The starting design was a 70-residue helical minibinder modelled against a dienelactone hydrolase family protein from Myxococcota. Its first and third helices made most of the contacts, lying across a largely hydrophobic surface of target helices and loops. All structures and binding outcomes here came from computation, and none was measured.

Target sequence: MRGADVTIPGDASHGDASSPAYANVPAGATRGMVVIHEIFGRQPDIDRVVDRFATRGYAAVAPDLFHEGALRCIRAVMSAMSSGVEVAPVRRALRARQWLCDQAGLSAPQVGIIGFCFGGGFALLAGPGWGAVSTNYGEVPPTERMRGIGPVIGCYGGRDLPFRAKGALLTERLAPLGVVPEVHTFPSAGHAFLTEGDHPVATVLTWPMLHAGYDPLSAPEAWSKIEAFFDRTLSPKTDGAAK

Starting design: RRRRTRADREPSDFFEFFDEVFSEDDLRSFDPKDIIAVVANLYDLMQLLDDDDDVIDALRAQKRALRAKQ

A model of the two together, with the target as the first chain:
């Protein structure tokens, strides 16, 4: 089952341009998923994540957050982590969610957000107001930025030195908000272990500390936990007023 | 010069390191794909290196390597 490129309208009240995305909306979808790419932008591995969710009956989309410039997006996101100011990348994720809702007849509580590396930190930052959040080997925002966040699952690689402790940090920062995340650390896994992309991020400089790359020992179990989490936490549509 | 450790860092400190080493002229002269690779490496270095001066030194080494490729 393959998706397609689509155009998502920007938030006209903020002058945001339309942006490209990859989407897959199966007939009869009862849940939605917005997929947030890594620091290298939308790559084929992220499109495969969209298709993975669509195979499970989710209406899924991956917006290109870097359409108007990767560095501009990264600066905005990192600034927002500190300041809490609303930034265009977060509005683009919300427009992608609205697009799914329009396409599949969903509402916001039926739509989750999942992100990887850069996208993992982004998913937490944007996460308040979403049905559920999956963060994967990414930065954890300050507690105040996550106020109002729903259920959270975090997945981390035990050989990912820069990020392996972020699961404990996630638990710590969510505790004042009354949220207990489901956290899993996979001992054999490094950075970016869930996706099958081959990115040049695994450079000679940082590889010994990241062990970056898809891990066939850990990834199936991690995906099983992520998929079960969303099946459990996102209410499907169809229990409408007729009951 | 005040020394900070990685435990004192905030998300916005990311661009404090980057802007210390890369000027606007640098951003115009280097390939955008190379700049994103540096940004990715800086993110990792900030998680791994305790001393801010070590992060800056590593970032300057990356900039020198980019200039040598031009």

The first variant was Y43R/L48I, both in the binder's third helix. Y43 had rested against target M78, E139 and F163 and hydrogen-bonded to the E139 backbone, while L48 met target L161, P162 and M209. Predicted affinity fell sharply. The variant could not be placed reliably on the target; a charge among greasy neighbors and an altered leucine shape were both possible causes.

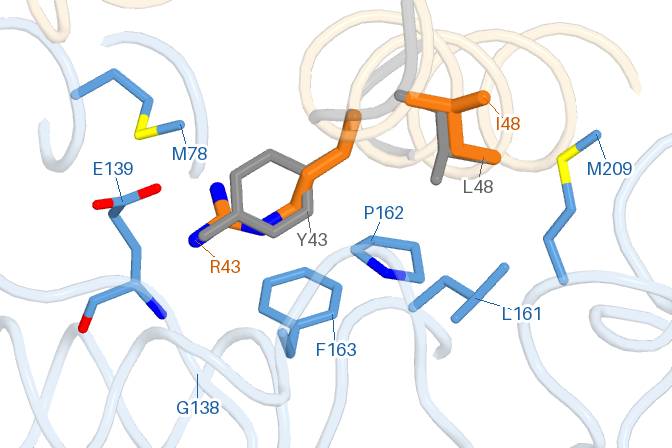
Y43R/L48I laid onto the earlier pose near target M78, E139, F163 and L161, with old side chains gray, new ones orange and target residues blue. Only one of the repeated predictions is pictured each time, with dashes for its possible hydrogen bonds; the discussion ignores those that don't recur across predictions.

F18E/L27F changed F18, which grazed target R75, and second-helix L27, which leaned on target L71. With these replacements, binding would probably be badly compromised. No dependable pose emerged, so the contacts offered no explanation.

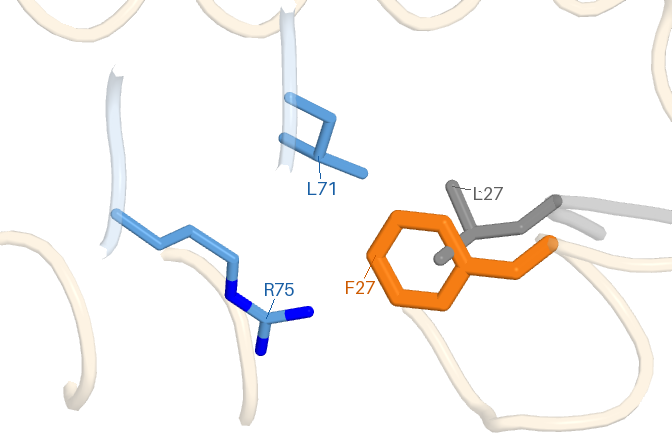
L27F beside target L71 and R75.

In E10L/F15L/Q62N, the binder's E10 had brushed target S82, F15 had covered L71, I74, R75 and M78, and Q62 had touched L205. This variant was predicted to bind far worse. Its position was uncertain, and the loss could not be assigned to any one replacement.

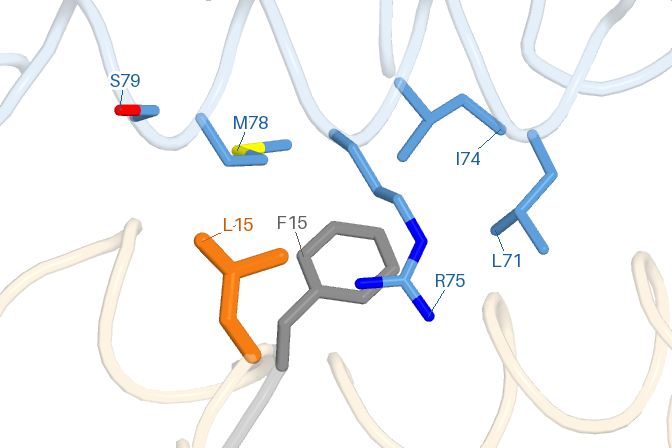
F15L with target L71, I74, R75, M78 and S79.

I35L/Y43N altered I35, at the edge of target L71, and Y43, which lay against target M78, E139 and F163. The modelled association was much weaker than in the running best, with no settled pose. A short, polar asparagine may have left the methionine and phenylalanine poorly covered.

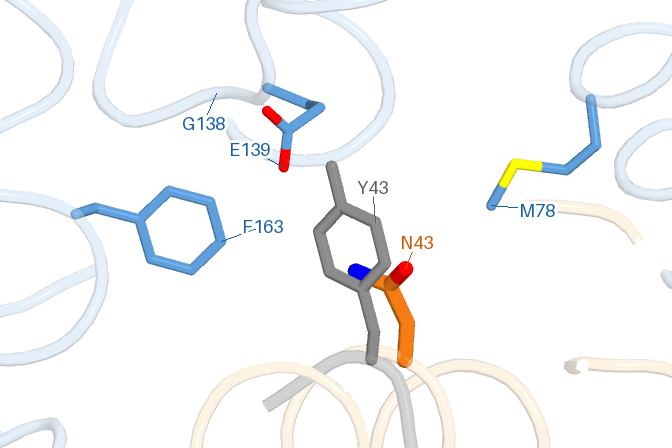
Y43N near target M78, E139 and F163.

D19N/Q47F replaced D19, the salt-bridge partner of target R75, and Q47, which touched target P162 and F163 and hydrogen-bonded to K166. The computed outcome was strongly negative for binding. No trustworthy complex resulted, but asparagine lacks the charge for a salt bridge and phenylalanine cannot hydrogen-bond as glutamine does, so either loss may have mattered.

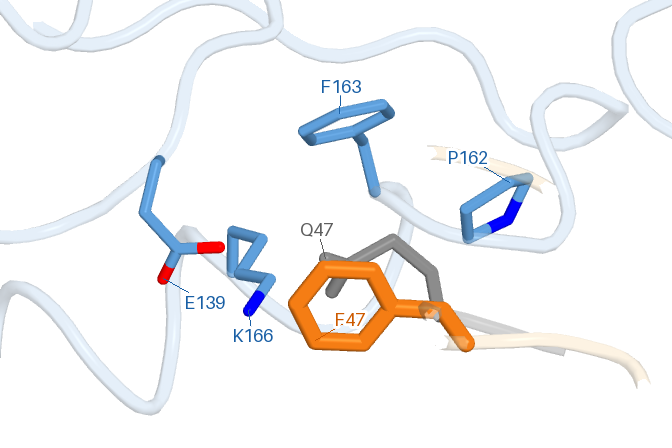
Q47F among target E139, P162, F163 and K166.

Y43G/L48F returned to the tyrosine beside target M78 and the leucine against target L161, P162 and M209. Applied to the running best, it heavily disfavored predicted binding and left the pose unresolved. Glycine removes the side chain and tends to destabilize helices, while phenylalanine may have crowded the leucine's site.

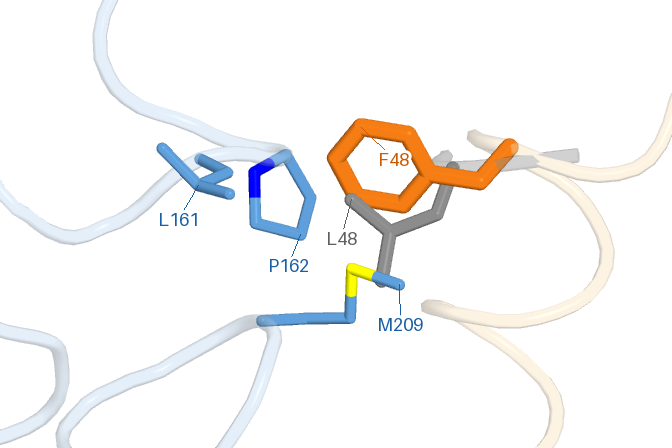
L48F against target L161, P162 and M209.

N41V/L48W paired a replacement of N41, in light contact with target T203 and T206, with another at the leucine facing target L161, P162 and M209. Predicted affinity dropped steeply, and no reliable placement was found. Isoleucine, phenylalanine and tryptophan at binder position 48 had now all accompanied large losses, suggesting that leucine's shape mattered, although none was tried alone.

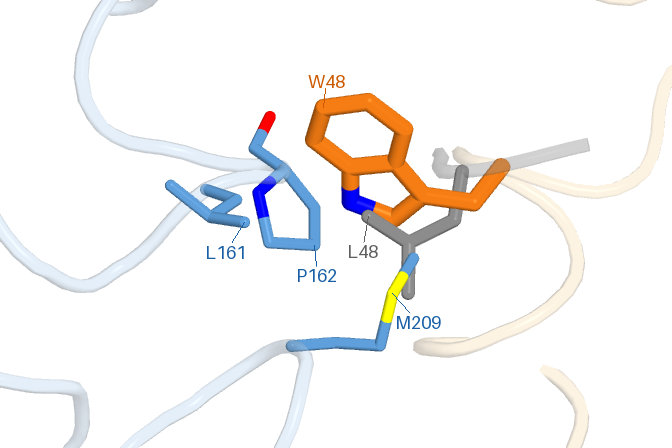
L48W against target L161, P162 and M209.

F18W/V39L enlarged the binder's F18, which skimmed target R75, and its V39, which sat against target I74. Binding would probably be impaired by this pair. W18 still only skimmed R75, the binder's L39 met L71 instead of I74, and binder I36 lost target A70. The extra bulk seemed to shift the packing without improving it.

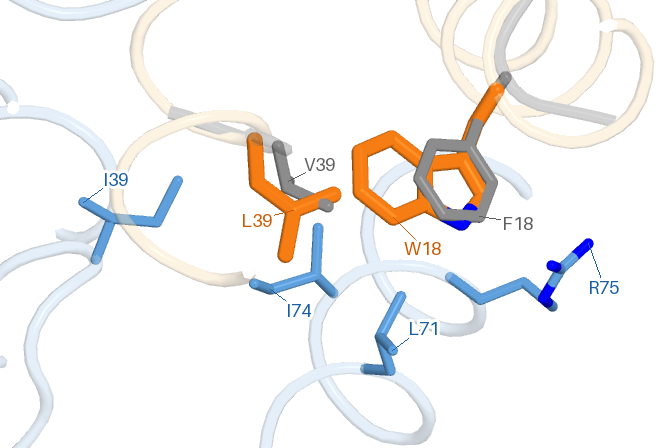
F18W/V39L with target I39, L71, I74 and R75.

P11D/S12G changed the start of the first helix, where P11 touched target M81 and S12 made hydrogen bonds to target S82, including one through the backbone. The variant was expected to bind far worse. Its pose was unreliable, though trading a rigid, nonpolar proline for a charge beside methionine was a plausible cause.

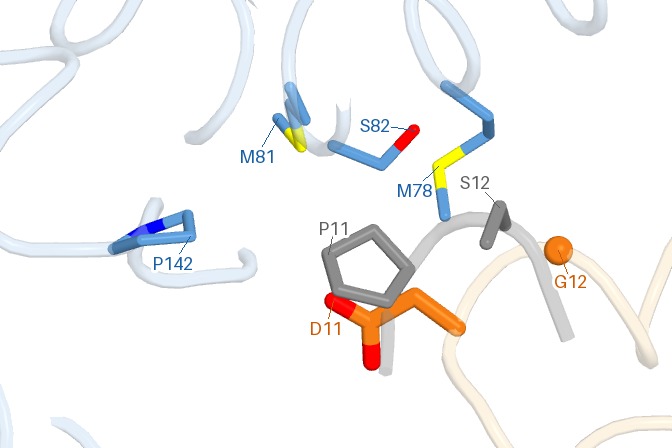
P11D/S12G near target M78, M81, S82 and P142.

S12G/Q47N again replaced the serine bonded to target S82, along with the glutamine that reached target P162, F163 and K166. The modelled association was stronger than in the running best, and both replacements were carried forward. G12 kept the backbone bond to S82. N47 retained P162 and K166 and added a hydrogen bond to target E139, so the shorter amide may have fitted better between the two charges. Glycine's acceptability here also pointed to P11D as the likelier problem in the previous variant.

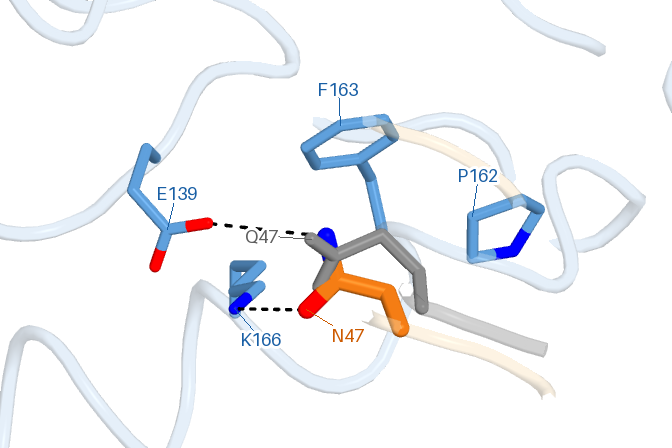
Q47N among target E139, P162, F163 and K166.

In P11N/F18I/D44E, P11 had contacted target M81 and P142, F18 had grazed target L71 and R75, and D44 had rested on target P162. Computed against the new running best, the outcome was strongly negative, with no credible pose. Losing the proline again may have contributed, as may a longer acid in a nonpolar patch.

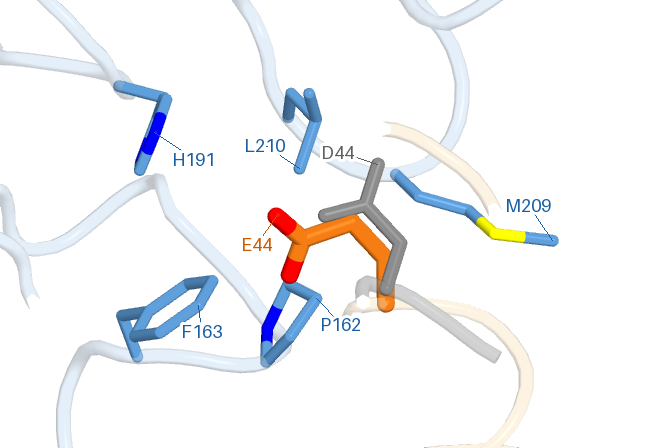
D44E near target P162, F163, M209 and L210.

D44A/A58F replaced the aspartate beside target P162 and a fourth-helix alanine with no steady target contact. The pair favored predicted binding and joined the running best. A44 touched target L210, while F58 still made no lasting contact. A small, helix-friendly side chain plausibly suited this greasy spot better than an acid, although an indirect effect of F58 could not be excluded.

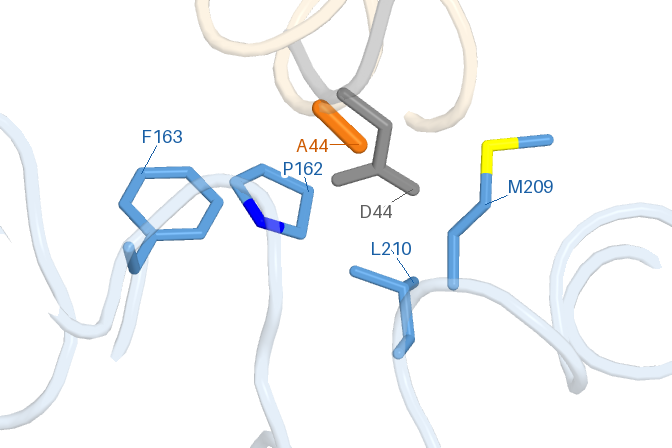
D44A near target P162, F163, M209 and L210.

E10D/D19Q shortened E10, at the fringe of target S82, and neutralized D19, which paired with target R75. Predicted affinity was greatly reduced. The binder could not be positioned with any certainty; as with D19N, loss of the salt bridge was a reasonable but unisolated suspect.

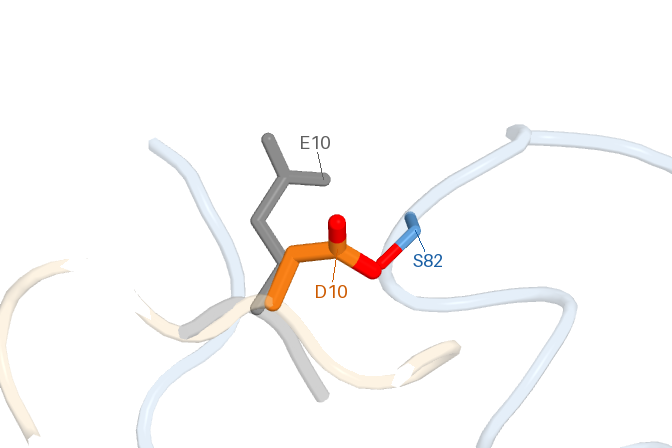
E10D laid onto the earlier pose beside target S82.

F15T/A40Y/L45M involved three nonpolar binder residues: F15 against target L71, I74, R75 and M78, A40 against target I39 and F40, and L45 against target M209. Binding would probably be improved, and all three replacements were kept. T15 hydrogen-bonded to target S79, Y40 extended the alanine's contacts to target T203 and L210, and M45 met target T206. The binder's F14 and F18 picked up I74 and L71, and its E10 settled against S82, though its I36 lost A70. The tyrosine may have filled spare room while neighboring rings took over part of F15's role, but no replacement could be credited alone.

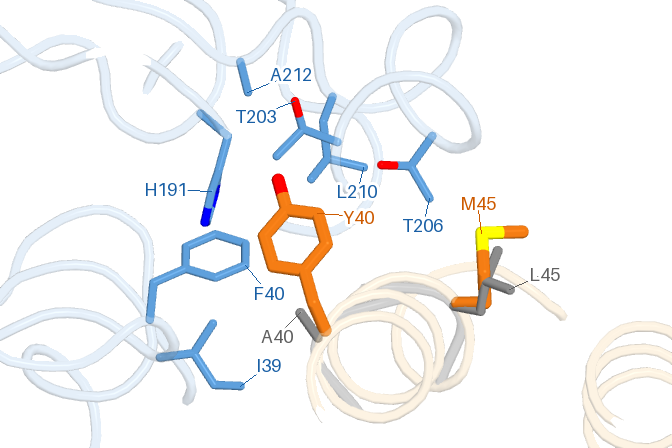
A40Y/L45M with target I39, F40, T203, T206 and L210.

D19E/Y43E lengthened the acid paired with target R75 and replaced Y43, which by then touched target I39, M78, C117, F118, E139 and F163 and hydrogen-bonded to the C117 and E139 backbones. The variant was predicted to bind far worse. E19 preserved the salt bridge, and binder E24 formed another with R75. E43, however, kept only the packing with M78 and F163 and sat close to the like-charged E139, making repulsion in a mostly nonpolar pocket the likelier cause.

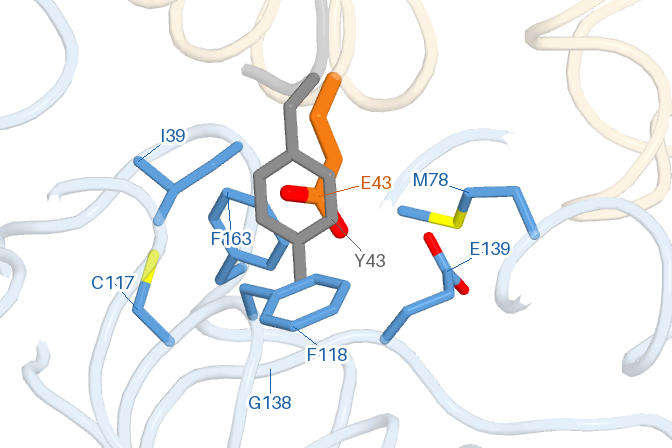
Y43E among target M78, C117, E139 and F163.

E10T/Y43M replaced E10, now hydrogen-bonded to target S82, and the same tyrosine in the pocket around target M78, C117 and F163. The modelled association was stronger than in the running best, and both replacements were retained. T10 kept the S82 bond, while M43 held only M78. Binder F14 gained target R75 and binder I36 gained target I39 and A70, but the G12–S82 bond and binder contacts from A37 and V39 were lost. These contacts did not clearly explain the gain. Still, unlike arginine, asparagine, glycine or glutamate, methionine offered a sizeable nonpolar side chain, which may have mattered more than the tyrosine's hydrogen bonds.

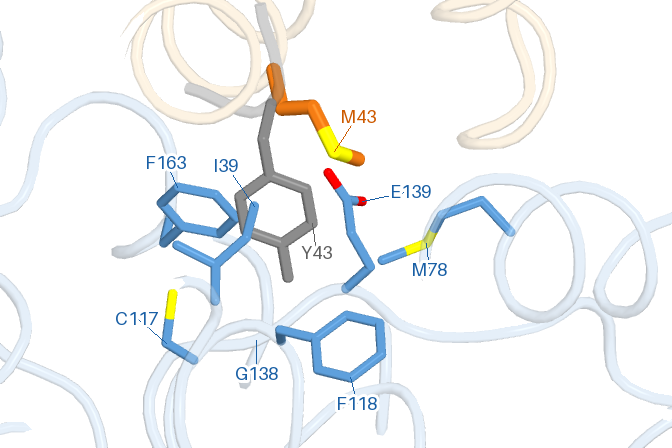
Y43M among target M78, C117, E139 and F163.

That variant was the best overall, carrying E10T/S12G/F15T/A40Y/Y43M/D44A/L45M/Q47N/A58F. It had a confidently modelled interface and was predicted to bind far better than the start.

Final design: RRRRTRADRTPGDFTEFFDEVFSEDDLRSFDPKDIIAVVYNLMAMMNLLDDDDDVIDFLRAQKRALRAKQ

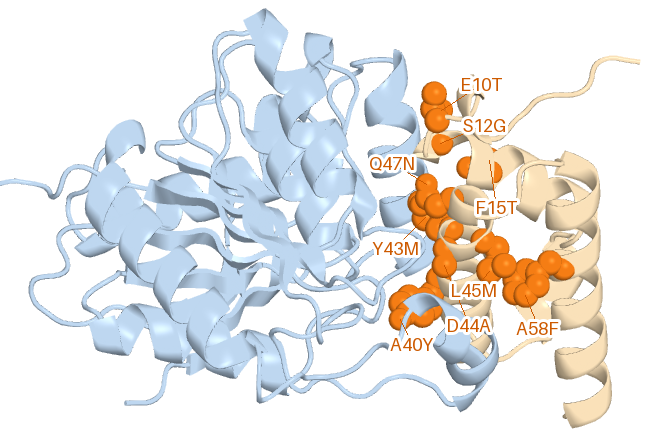
The final complex, with the target pale blue, the binder pale orange and side chains that differ from the start as orange spheres.

For this target, the predictions favored a well-fitted hydrophobic core with a few polar anchors. On one side, binder P11, F14, F18, L27 and I36 covered the target stretch from A70 to M81. Along the third helix, the favored set was a large aromatic at position 40 against target I39, F40 and L210, methionine at 43 against M78, alanine at 44 against P162 and L210, methionine at 45 against T206, and leucine at 48 against L161, P162 and M209. The favored anchors were an acid at binder position 19 for target R75, a short amide at 47 between E139 and K166, threonine at 10 for S82, and asparagine at 41 for A202 and T206.

The predictions argued against charged, small polar or absent side chains at binder position 43, an acid at 44, an aromatic at 47, reshaping L48, replacing P11 with a polar residue and neutralizing D19. Every variant combined replacements, so these preferences remained inferences about individual positions.